Tuning an antibody against a GNAT family N-acetyltransferase

The starting design was an antibody Fv that sat across the strands and a short helical stretch of a GNAT family N-acetyltransferase from Mycobacteriales. All structures and binding effects here were computed, and would need experiments to confirm them.

The target: MAHTISHDEAGQRYVLTVEGQEAGFAAYTPVEGALDFDHTVVDNKFRGQGLSKPLIAGALDDVRKNNRKIRTSCSAVARFVEKNPEYQDLLAD

The starting design: VH: QVQLVQSGAEVKKPGASVKVSCKAFGYTFTDFAIHWVRQAPGQGLEWVGWIIIRNGKTNYAQKFQGRVTMTRDTSISTAYMELSRLRSDDTAVYYCARLWYGRLLTTIWGQGTMVTVSS VL: DIQMTQSPSSVSASVGDRVTIACRASESVGIQLNWYQQRPGKAPQLLIYAASILASGVPSRFSGSGSGTDFTLTINSLQPEDFATYYCQQTGKDPYTFGGGTKLEIK

The predicted pose of the binder on its target:
Amino acid sequence: MAHTISHDEAGQRYVLTVEGQEAGFAAYTPVEGALDFDHTVVDNKFRGQGLSKPLIAGALDDVRKNNRKIRTSCSAVARFVEKNPEYQDLLAD
Amino acid sequence: QVQLVQSGAEVKKPGASVKVSCKAFGYTFTDFAIHWVRQAPGQGLEWVGWIIIRNGKTNYAQKFQGRVTMTRDTSISTAYMELSRLRSDDTAVYYCARLWYGRLLTTIWGQGTMVTVSS
Amino acid sequence: DIQMTQSPSSVSASVGDRVTIACRASESVGIQLNWYQQRPGKAPQLLIYAASILASGVPSRFSGSGSGTDFTLTINSLQPEDFATYYCQQTGKDPYTFGGGTKLEIK
């Protein structure tokens, strides 16, 4: 199995796990009407494998499932949304 | 400013229950979880559990499962931890804390509530 | 439960010294490791999260490293206000266990 994305709601982040090892996360701060994704971390051990894409996609898919909106203070998430227009409907005003 | 204010010290006998309150100020209470951590005199920190304020979901360390209940009252921005069937080794300072991993990662801890269990 | 072992349990050092504190997890926690500082009579304060990232407002003399099971907190050029007890905490798997603490005493 390559990787999984899970929601650590108490820690306000989505966690990337690669073959049983936690490899990174996308953190958010709740703001009025949205989740502001403001911090993305991928372990150096796993960098260069394109893992930020499935992490961010998994996080934003869950946001959509829960009828929430986003802001993108984190440049990694902002670039992802720019390159993947299907997530742009999640952007808060 | 942003702070968590806890209820005062409690002295209890073995077998009793205690309910510690934690009132939030200066932020949107329902946006965050509250964690509970205790510290026995002269000892280290021990995680007790968390509650997600928006929906009331809880998670408890297995050691406390069946004896701890965490609740909240959003109308007064207050979280509670109740520990039942108290033993002398439950004597500790109990802290509530707001934790998150965003870019502005700042932890806010209550001042602590001393619970003393003695016969 | 994941057991967190800190070493040393105490250390004495002088202002200006470099101090290193170790934390070992009984199983891998990836980078899900926090460091806290607790001054006497005060609640703990977060220093480092995700093993190596400084929390807001924490001086650059603090640094963290490691992943998996072995982690290190380093304080370069020790200051008088750094007299405290330091705890690691894993946040990879419930329960979020703490290490036993390292008491830093200034000579």
């Amino acid at each position: 199995m390559a990787h999984t994305i899970s929601h650590d709601e108490a820690g306000q982040r989505y966690v990337l796990t690669v073959e049983g090892q936690e490899a990174g996360f996308a953190a958010y701060t709740p703001v009025e009407g949205a989740l502001d994704f403001d911090h993305t971390v991928v372990d150096n051990k796993f960098r260069g494998q394109g893992l930020s894409k499935p992490l961010i996609a998994g996080a934003l898919d869950d946001v959509r499932k829960n009828n929430r909106k986003i802001r993108t203070s984190c440049s990694a998430v902002a670039r992802f949304v720019e390159k993947n227009p299907e997530y742009q409907d999640l952007l808060a005003d | 400013q942003v702070q968590l204010v806890q209820s005062g010290a409690e002295v209890k006998k073995p077998g009793a229950s205690v309910k510690v309150s934690c009132k939030a100020f200066g932020y949107t209470f329902t946006d965050f979880a509250i964690h509970w951590v205790r510290q026995a005199p002269g000892q280290g920190l021990e995680w007790v559990g968390w509650i997600i304020i928006r929906n009331g979901k809880t998670n408890y360390a297995q050691k406390f499962q069946g004896r701890v209940t965490m609740t909240r009252d959003t109308s007064i921005s207050t979280a509670y931890m109740e520990l039942s069937r108290l033993r002398s080794d439950d004597t500790a300072v109990y802290y509530c804390a707001r934790l998150w991993y965003g870019r502005l990662l700042t932890t806010i801890w209550g001042q602590g509530t001393m619970v003393t269990v003695s016969s | 439960d994941i057991q967190m072992t800190q070493s040393p349990s105490s250390v004495s050092a002088s202002v200006g010294d470099r101090v290193t504190i170790a934390c070992r997890a009984s199983e891998s926690v990836g980078i899900q490791l926090n460091w806290y500082q607790q001054r006497p009579g005060k609640a703990p304060q977060l220093l480092i999260y995700a093993a190596s990232i400084l929390a807001s407002g924490v001086p650059s003399r603090f640094s963290g490293s490691g992943s998996g099971t072995d982690f290190t907190l380093t304080i370069n050029s020790l200051q008088p206000e750094d007299f405290a007890t330091y705890y690691c905490q894993q946040t990879g798997k419930d329960p979020y266990t703490f290490g036993g603490g390292t008491k830093l005493e200034i000579k």

Numbering ran sequentially along each chain, without an antibody scheme. The heavy chain covered target Glu9 to Arg13, Thr29, Pro30 and Asp38. The light chain met target Arg13, Glu22, Phe25, His39, Val41 and Asp43. Each trial was compared with the best design so far, the template.

Trial 1 combined heavy p.Trp100His, in CDR-H3, with light p.Ile53Phe, in CDR-L2. The tryptophan lay against target Gln12 and hydrogen-bonded to Thr29, while the isoleucine touched target Val41. The pair was expected to enhance affinity and entered the template. Histidine hydrogen-bonded to both target Gln12 and Thr29, and phenylalanine spanned target His39 and Val41. Either the polar fit or the broader packing could have helped.

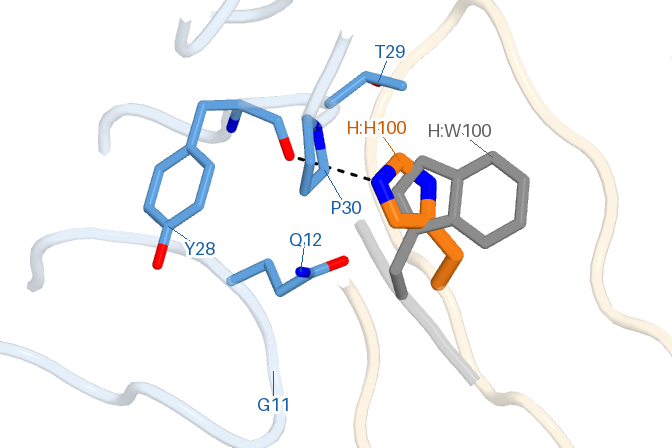
Heavy p.Trp100His, with the old side chain gray, the new one orange, and target residues including Gln12 and Thr29 blue. Dashes in these pictures mark polar contacts in a single prediction; the text goes by what most predictions agree on, which may be fewer bonds.

Trial 2 made light p.Gln32Ser in CDR-L1, where glutamine hydrogen-bonded to target Arg13 and rested on Glu22. This was expected to enhance affinity, and it was kept. Serine hydrogen-bonded to target Glu22, although the bonds to Arg13 from this position and the light Thr91 backbone disappeared. A short hydroxyl side chain probably suited the neighboring carboxylate.

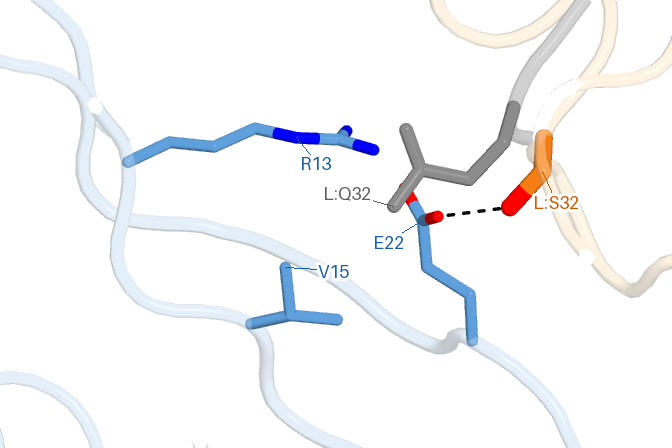
Light p.Gln32Ser beside target Arg13 and Glu22.

Trial 3 made heavy p.Tyr101Ile, replacing a CDR-H3 ring that lay against target Gly11, Arg13 and Phe25. The mutation was expected to reduce affinity and was dropped. Isoleucine only grazed target Phe25, Ala27 and His39. A new salt bridge from heavy Arg103 to target Asp36 apparently could not repay the lost packing.

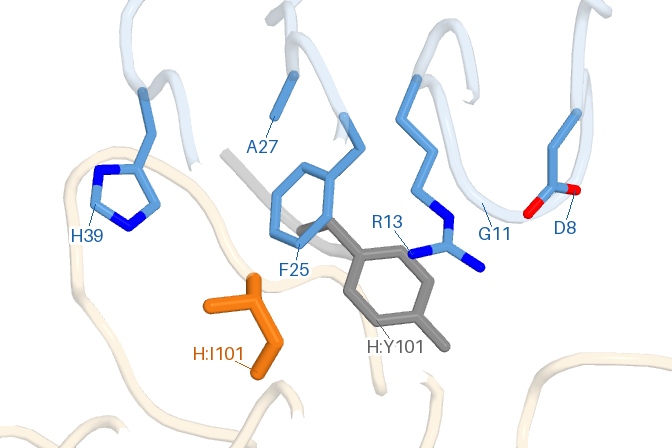
Heavy p.Tyr101Ile among target Gly11, Arg13, Phe25 and His39.

Trial 4 brought together heavy p.Ala33Val, light p.Tyr49His and light p.Thr91Ser. The CDR-H1 alanine touched target Ala10, the framework tyrosine met target Phe25 and hydrogen-bonded to His39, and the CDR-L3 threonine brushed target Arg13. The set was expected to enhance affinity greatly and became the template. Valine stayed on target Ala10, histidine kept only the packing against His39, and serine still brushed Arg13. Elsewhere, hydrogen bonds formed from heavy Asn55 to target Glu9 and from light Ser32 to target Arg13, while heavy Tyr101 left target Gly11 and Arg13. The interface may have resettled, but no single mutation could be credited.

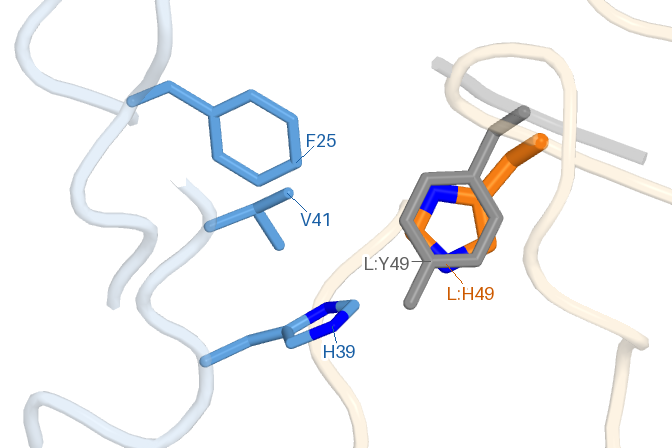
Light p.Tyr49His near target Phe25, His39 and Val41.

Trial 5 paired heavy p.Thr106Asn, at a CDR-H3 position without lasting target contact, with light p.Gly92Ser, where CDR-L3 skimmed target Arg13 and Glu22. Predicted affinity stayed about level, so the template stood. The serine hydrogen-bonded to target Glu22, perhaps merely replacing a bond to water.

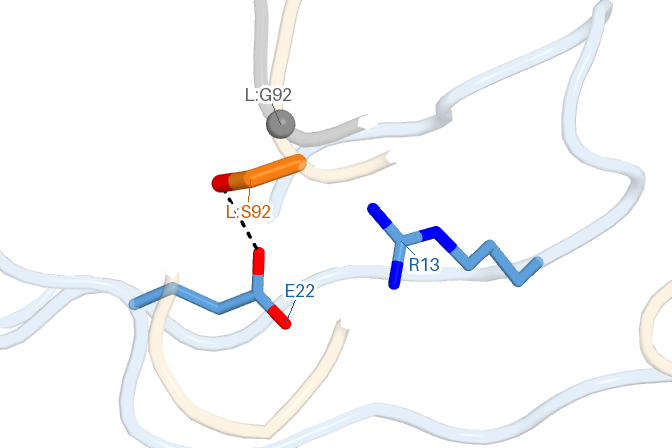
Light p.Gly92Ser beside target Arg13 and Glu22.

Trial 6 repeated heavy p.Thr106Asn and light p.Gly92Ser and added heavy p.Thr107Tyr, at another position clear of the target. Little change in affinity was expected, and none was kept. Serine again reached target Glu22. Heavy Tyr101 gained hydrogen bonds to target Gly11 and Arg13 while heavy His100 lost its own, possibly an even trade.

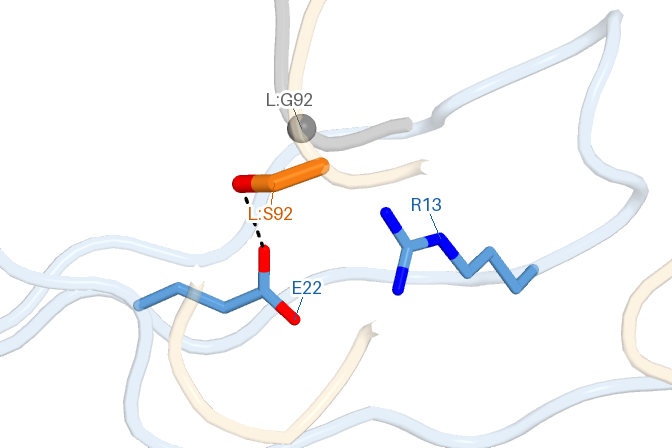
Light p.Gly92Ser with target Arg13 and Glu22.

Trial 7 isolated heavy p.Thr106Asn, replacing that same unengaged threonine. It was expected to leave affinity about unchanged and was set aside. Asparagine found no partner either, and new packing of heavy Leu104 against target Thr29 and Asp36 seemed to count for little.

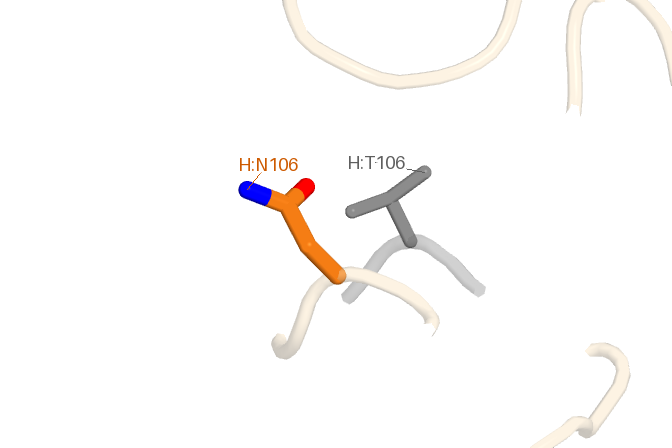
Heavy p.Thr106Asn, with no target residue near enough to draw.

Trial 8 changed CDR-H2 with heavy p.Ile52Asn and p.Arg54Tyr. The isoleucine lay over target Glu9 and Ala10, and the arginine had no stable contact. Together they were expected to reduce affinity sharply, and both were discarded. Asparagine hydrogen-bonded to target Glu9, tyrosine grazed target Arg68, and heavy Lys57 gained a salt bridge to target Glu9. Losing nonpolar cover may have outweighed these gains, though the mutations were not separated.

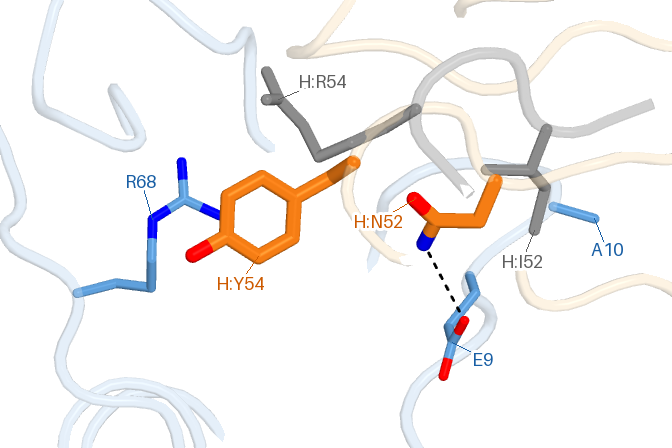
Heavy p.Ile52Asn and p.Arg54Tyr with target Glu9, Ala10 and Arg68.

Trial 9 joined heavy p.Asn55Ser to light p.Gly30Lys. The CDR-H2 asparagine hydrogen-bonded to target Glu9, and the CDR-L1 glycine skimmed target Glu22. A large reduction in affinity was expected, so the template remained. Serine fell short of the target, while lysine lay against target Gln21 and Glu22 without a salt bridge. The lost bond, or a long side chain in place of flexible glycine, could have been responsible.

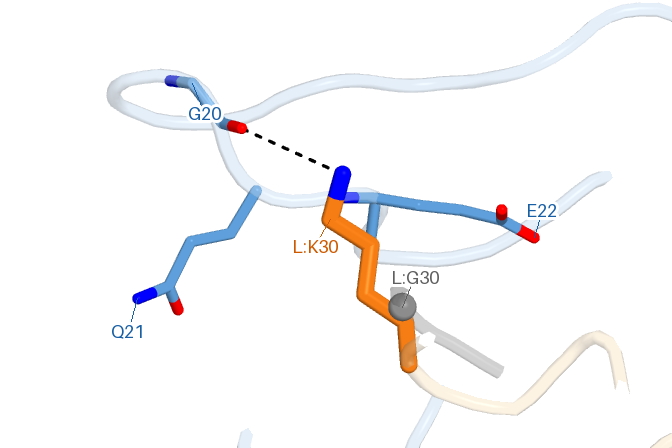
Light p.Gly30Lys near target Gln21 and Glu22.

Trial 10 combined heavy p.Tyr101Ile and light p.Gly92Ser. By now the tyrosine only brushed target His39, as the glycine did Arg13 and Glu22. Expected affinity hardly moved, and neither was adopted. Isoleucine made no lasting contact, and the serine hydrogen-bonded to target Arg13, through backbone, and Glu22. The tyrosine probably had less packing to lose than in trial 3, although the serine might have compensated.

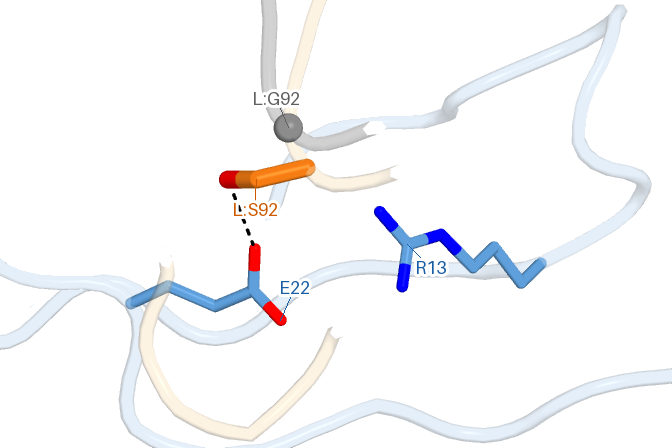
Light p.Gly92Ser next to target Arg13 and Glu22.

Trial 11 made heavy p.His100Arg, light p.Ser32Gln and light p.Asp94Arg. The histidine hydrogen-bonded to target Gln12 and Thr29, the serine to target Arg13 and Glu22, and the CDR-L3 aspartate had no steady partner. The combination was expected to reduce affinity severely and was rejected. The antibody could no longer be placed reliably, so contacts offered no explanation. Longer side chains or added positive charge were plausible causes.

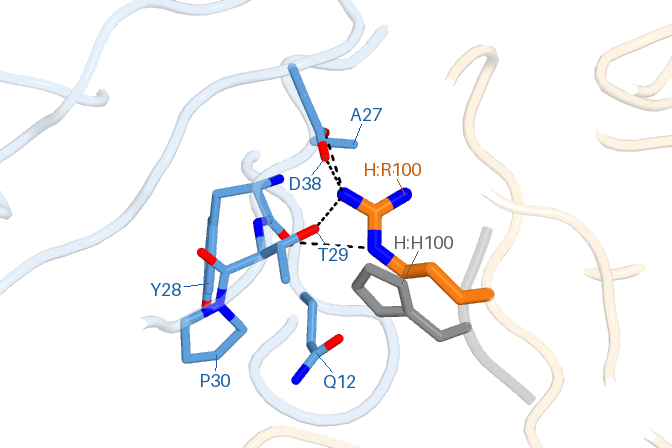
Heavy p.His100Arg with target Gln12, Thr29 and Asp38.

Trial 12 made heavy p.Asp31Glu, p.Asn55Tyr and p.Leu104Ile. The CDR-H1 aspartate touched target Pro30 and made a backbone hydrogen bond to Gln12, the asparagine bonded to target Glu9, and the CDR-H3 leucine was unengaged. These were expected to reduce affinity and were not retained. Glutamate preserved the old contacts and isoleucine stayed clear, but tyrosine merely leaned on target Glu9. As in trial 9, suspicion fell on that missing hydrogen bond.

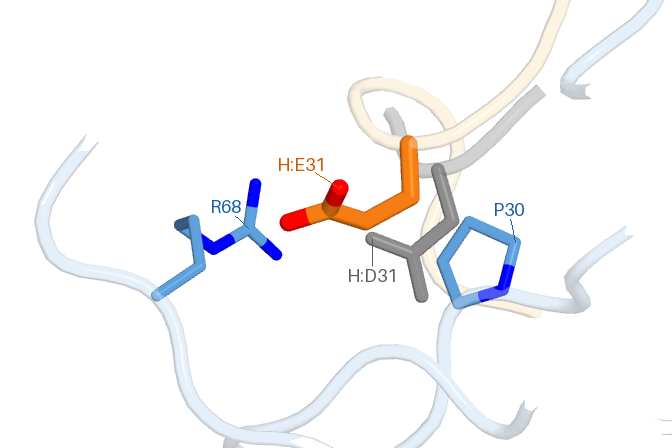
Heavy p.Asp31Glu near target Pro30 and Arg68.

Trial 13 tested heavy p.Leu104Ile alone, replacing the unengaged leucine. Affinity was expected to stay much the same, and the template held. Isoleucine met target Asp38 with packing and a backbone hydrogen bond, to no evident benefit. That made it an unlikely sole cause of the previous loss.

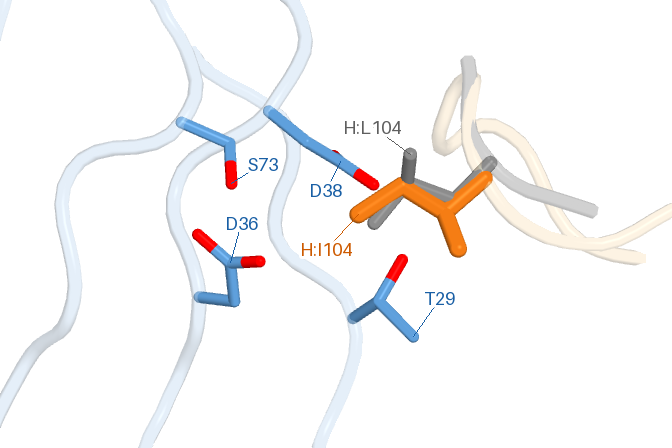
Heavy p.Leu104Ile among target Thr29, Asp36 and Asp38.

Trial 14 paired heavy p.His100Asn and p.Tyr101Ile, replacing the histidine bonded to target Gln12 and Thr29 and the tyrosine grazing target His39. Reduced affinity was expected, and the pair was dropped. Asparagine only rested against target Gln12, isoleucine found no partner, and heavy Asn55 lost its bond to target Glu9. Since trial 10 had tolerated the isoleucine, losing the histidine seemed the likelier cause.

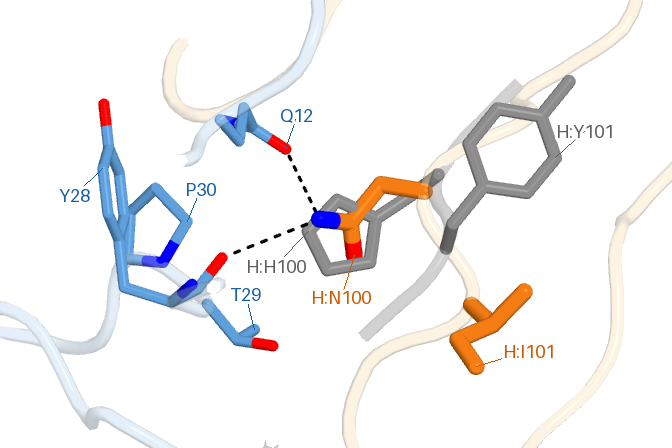
Heavy p.His100Asn and p.Tyr101Ile with target Gln12 and Thr29.

Trial 15 combined heavy p.Asp31Glu, heavy p.Arg103Lys and light p.Gly92Asn. The aspartate met target Gln12 and Pro30, the CDR-H3 arginine lay on target Asp38, and the glycine skimmed target Arg13 and Glu22. No appreciable change in affinity was expected, so none went forward. Glutamate added a salt bridge to target Arg68, lysine a backbone hydrogen bond to Asp38, and asparagine a hydrogen bond to Glu22. The cost of shedding water may have offset these gains.

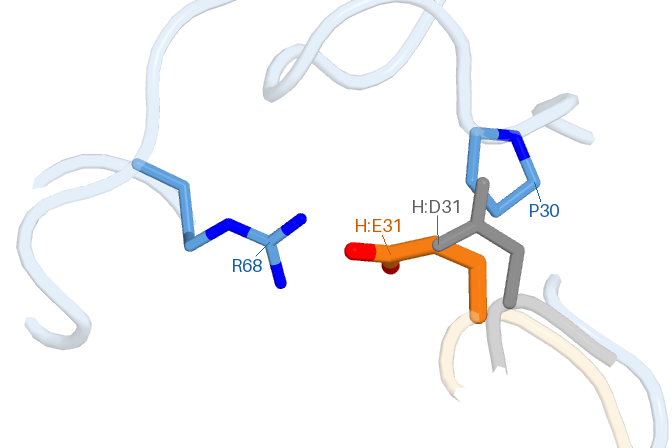
Heavy p.Asp31Glu beside target Pro30 and Arg68.

Trial 16 made light p.Ile31Ser, where CDR-L1 pressed against target Phe25, Val41 and Asp43. Predicted affinity was similar, and isoleucine stayed. Serine made side-chain and backbone hydrogen bonds to target Asp43, apparently a fair exchange for the packing.

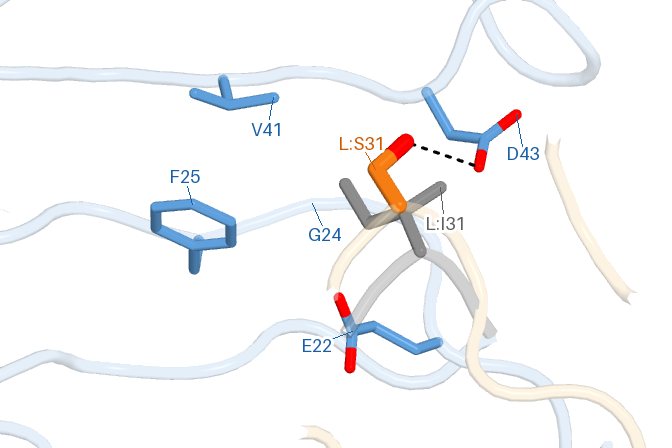
Light p.Ile31Ser with target Phe25, Val41 and Asp43.

The best design was therefore the template from trial 4, carrying heavy p.Ala33Val and p.Trp100His with light p.Gln32Ser, p.Tyr49His, p.Ile53Phe and p.Thr91Ser. Its interface was modelled with confidence, and together these mutations were expected to enhance affinity greatly over the start.

The final design: VH: QVQLVQSGAEVKKPGASVKVSCKAFGYTFTDFVIHWVRQAPGQGLEWVGWIIIRNGKTNYAQKFQGRVTMTRDTSISTAYMELSRLRSDDTAVYYCARLHYGRLLTTIWGQGTMVTVSS VL: DIQMTQSPSSVSASVGDRVTIACRASESVGISLNWYQQRPGKAPQLLIHAASFLASGVPSRFSGSGSGTDFTLTINSLQPEDFATYYCQQSGKDPYTFGGGTKLEIK

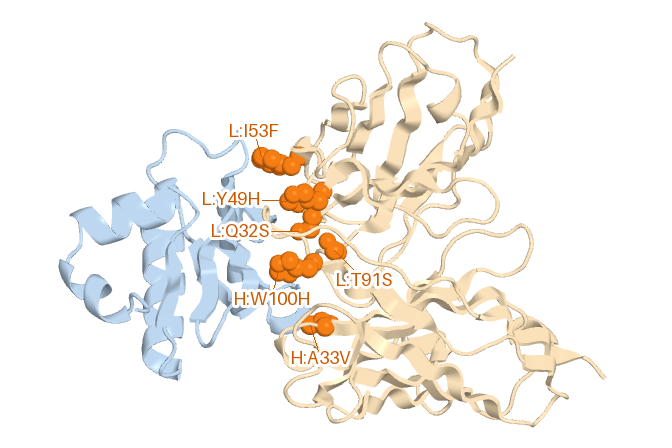
The whole final complex, with the target pale blue, the binder pale orange, and side chains that differ from the start as orange spheres.

The predictions favored compact polar side chains at the hydrogen-bonding sites: heavy His100 for target Gln12 and Thr29, heavy Asn55 for target Glu9, and light Ser32 for target Arg13 and Glu22. Around these, they favored nonpolar cover of target Ala10 by heavy Val33, Trp50 and Ile52, and the rings of light His49 and Phe53 over the target's His39 and Val41 patch. Most of these preferences rested on grouped mutations or on contacts alone.

The predictions disfavored combinations that replaced heavy Ile52, Asn55 or His100, and the removal of heavy Tyr101 while it was well packed. Extra polar contacts from heavy positions 31 and 104 or light position 92 brought no clear gain, so preserving the established bonds and packing appeared to matter more than adding new ones.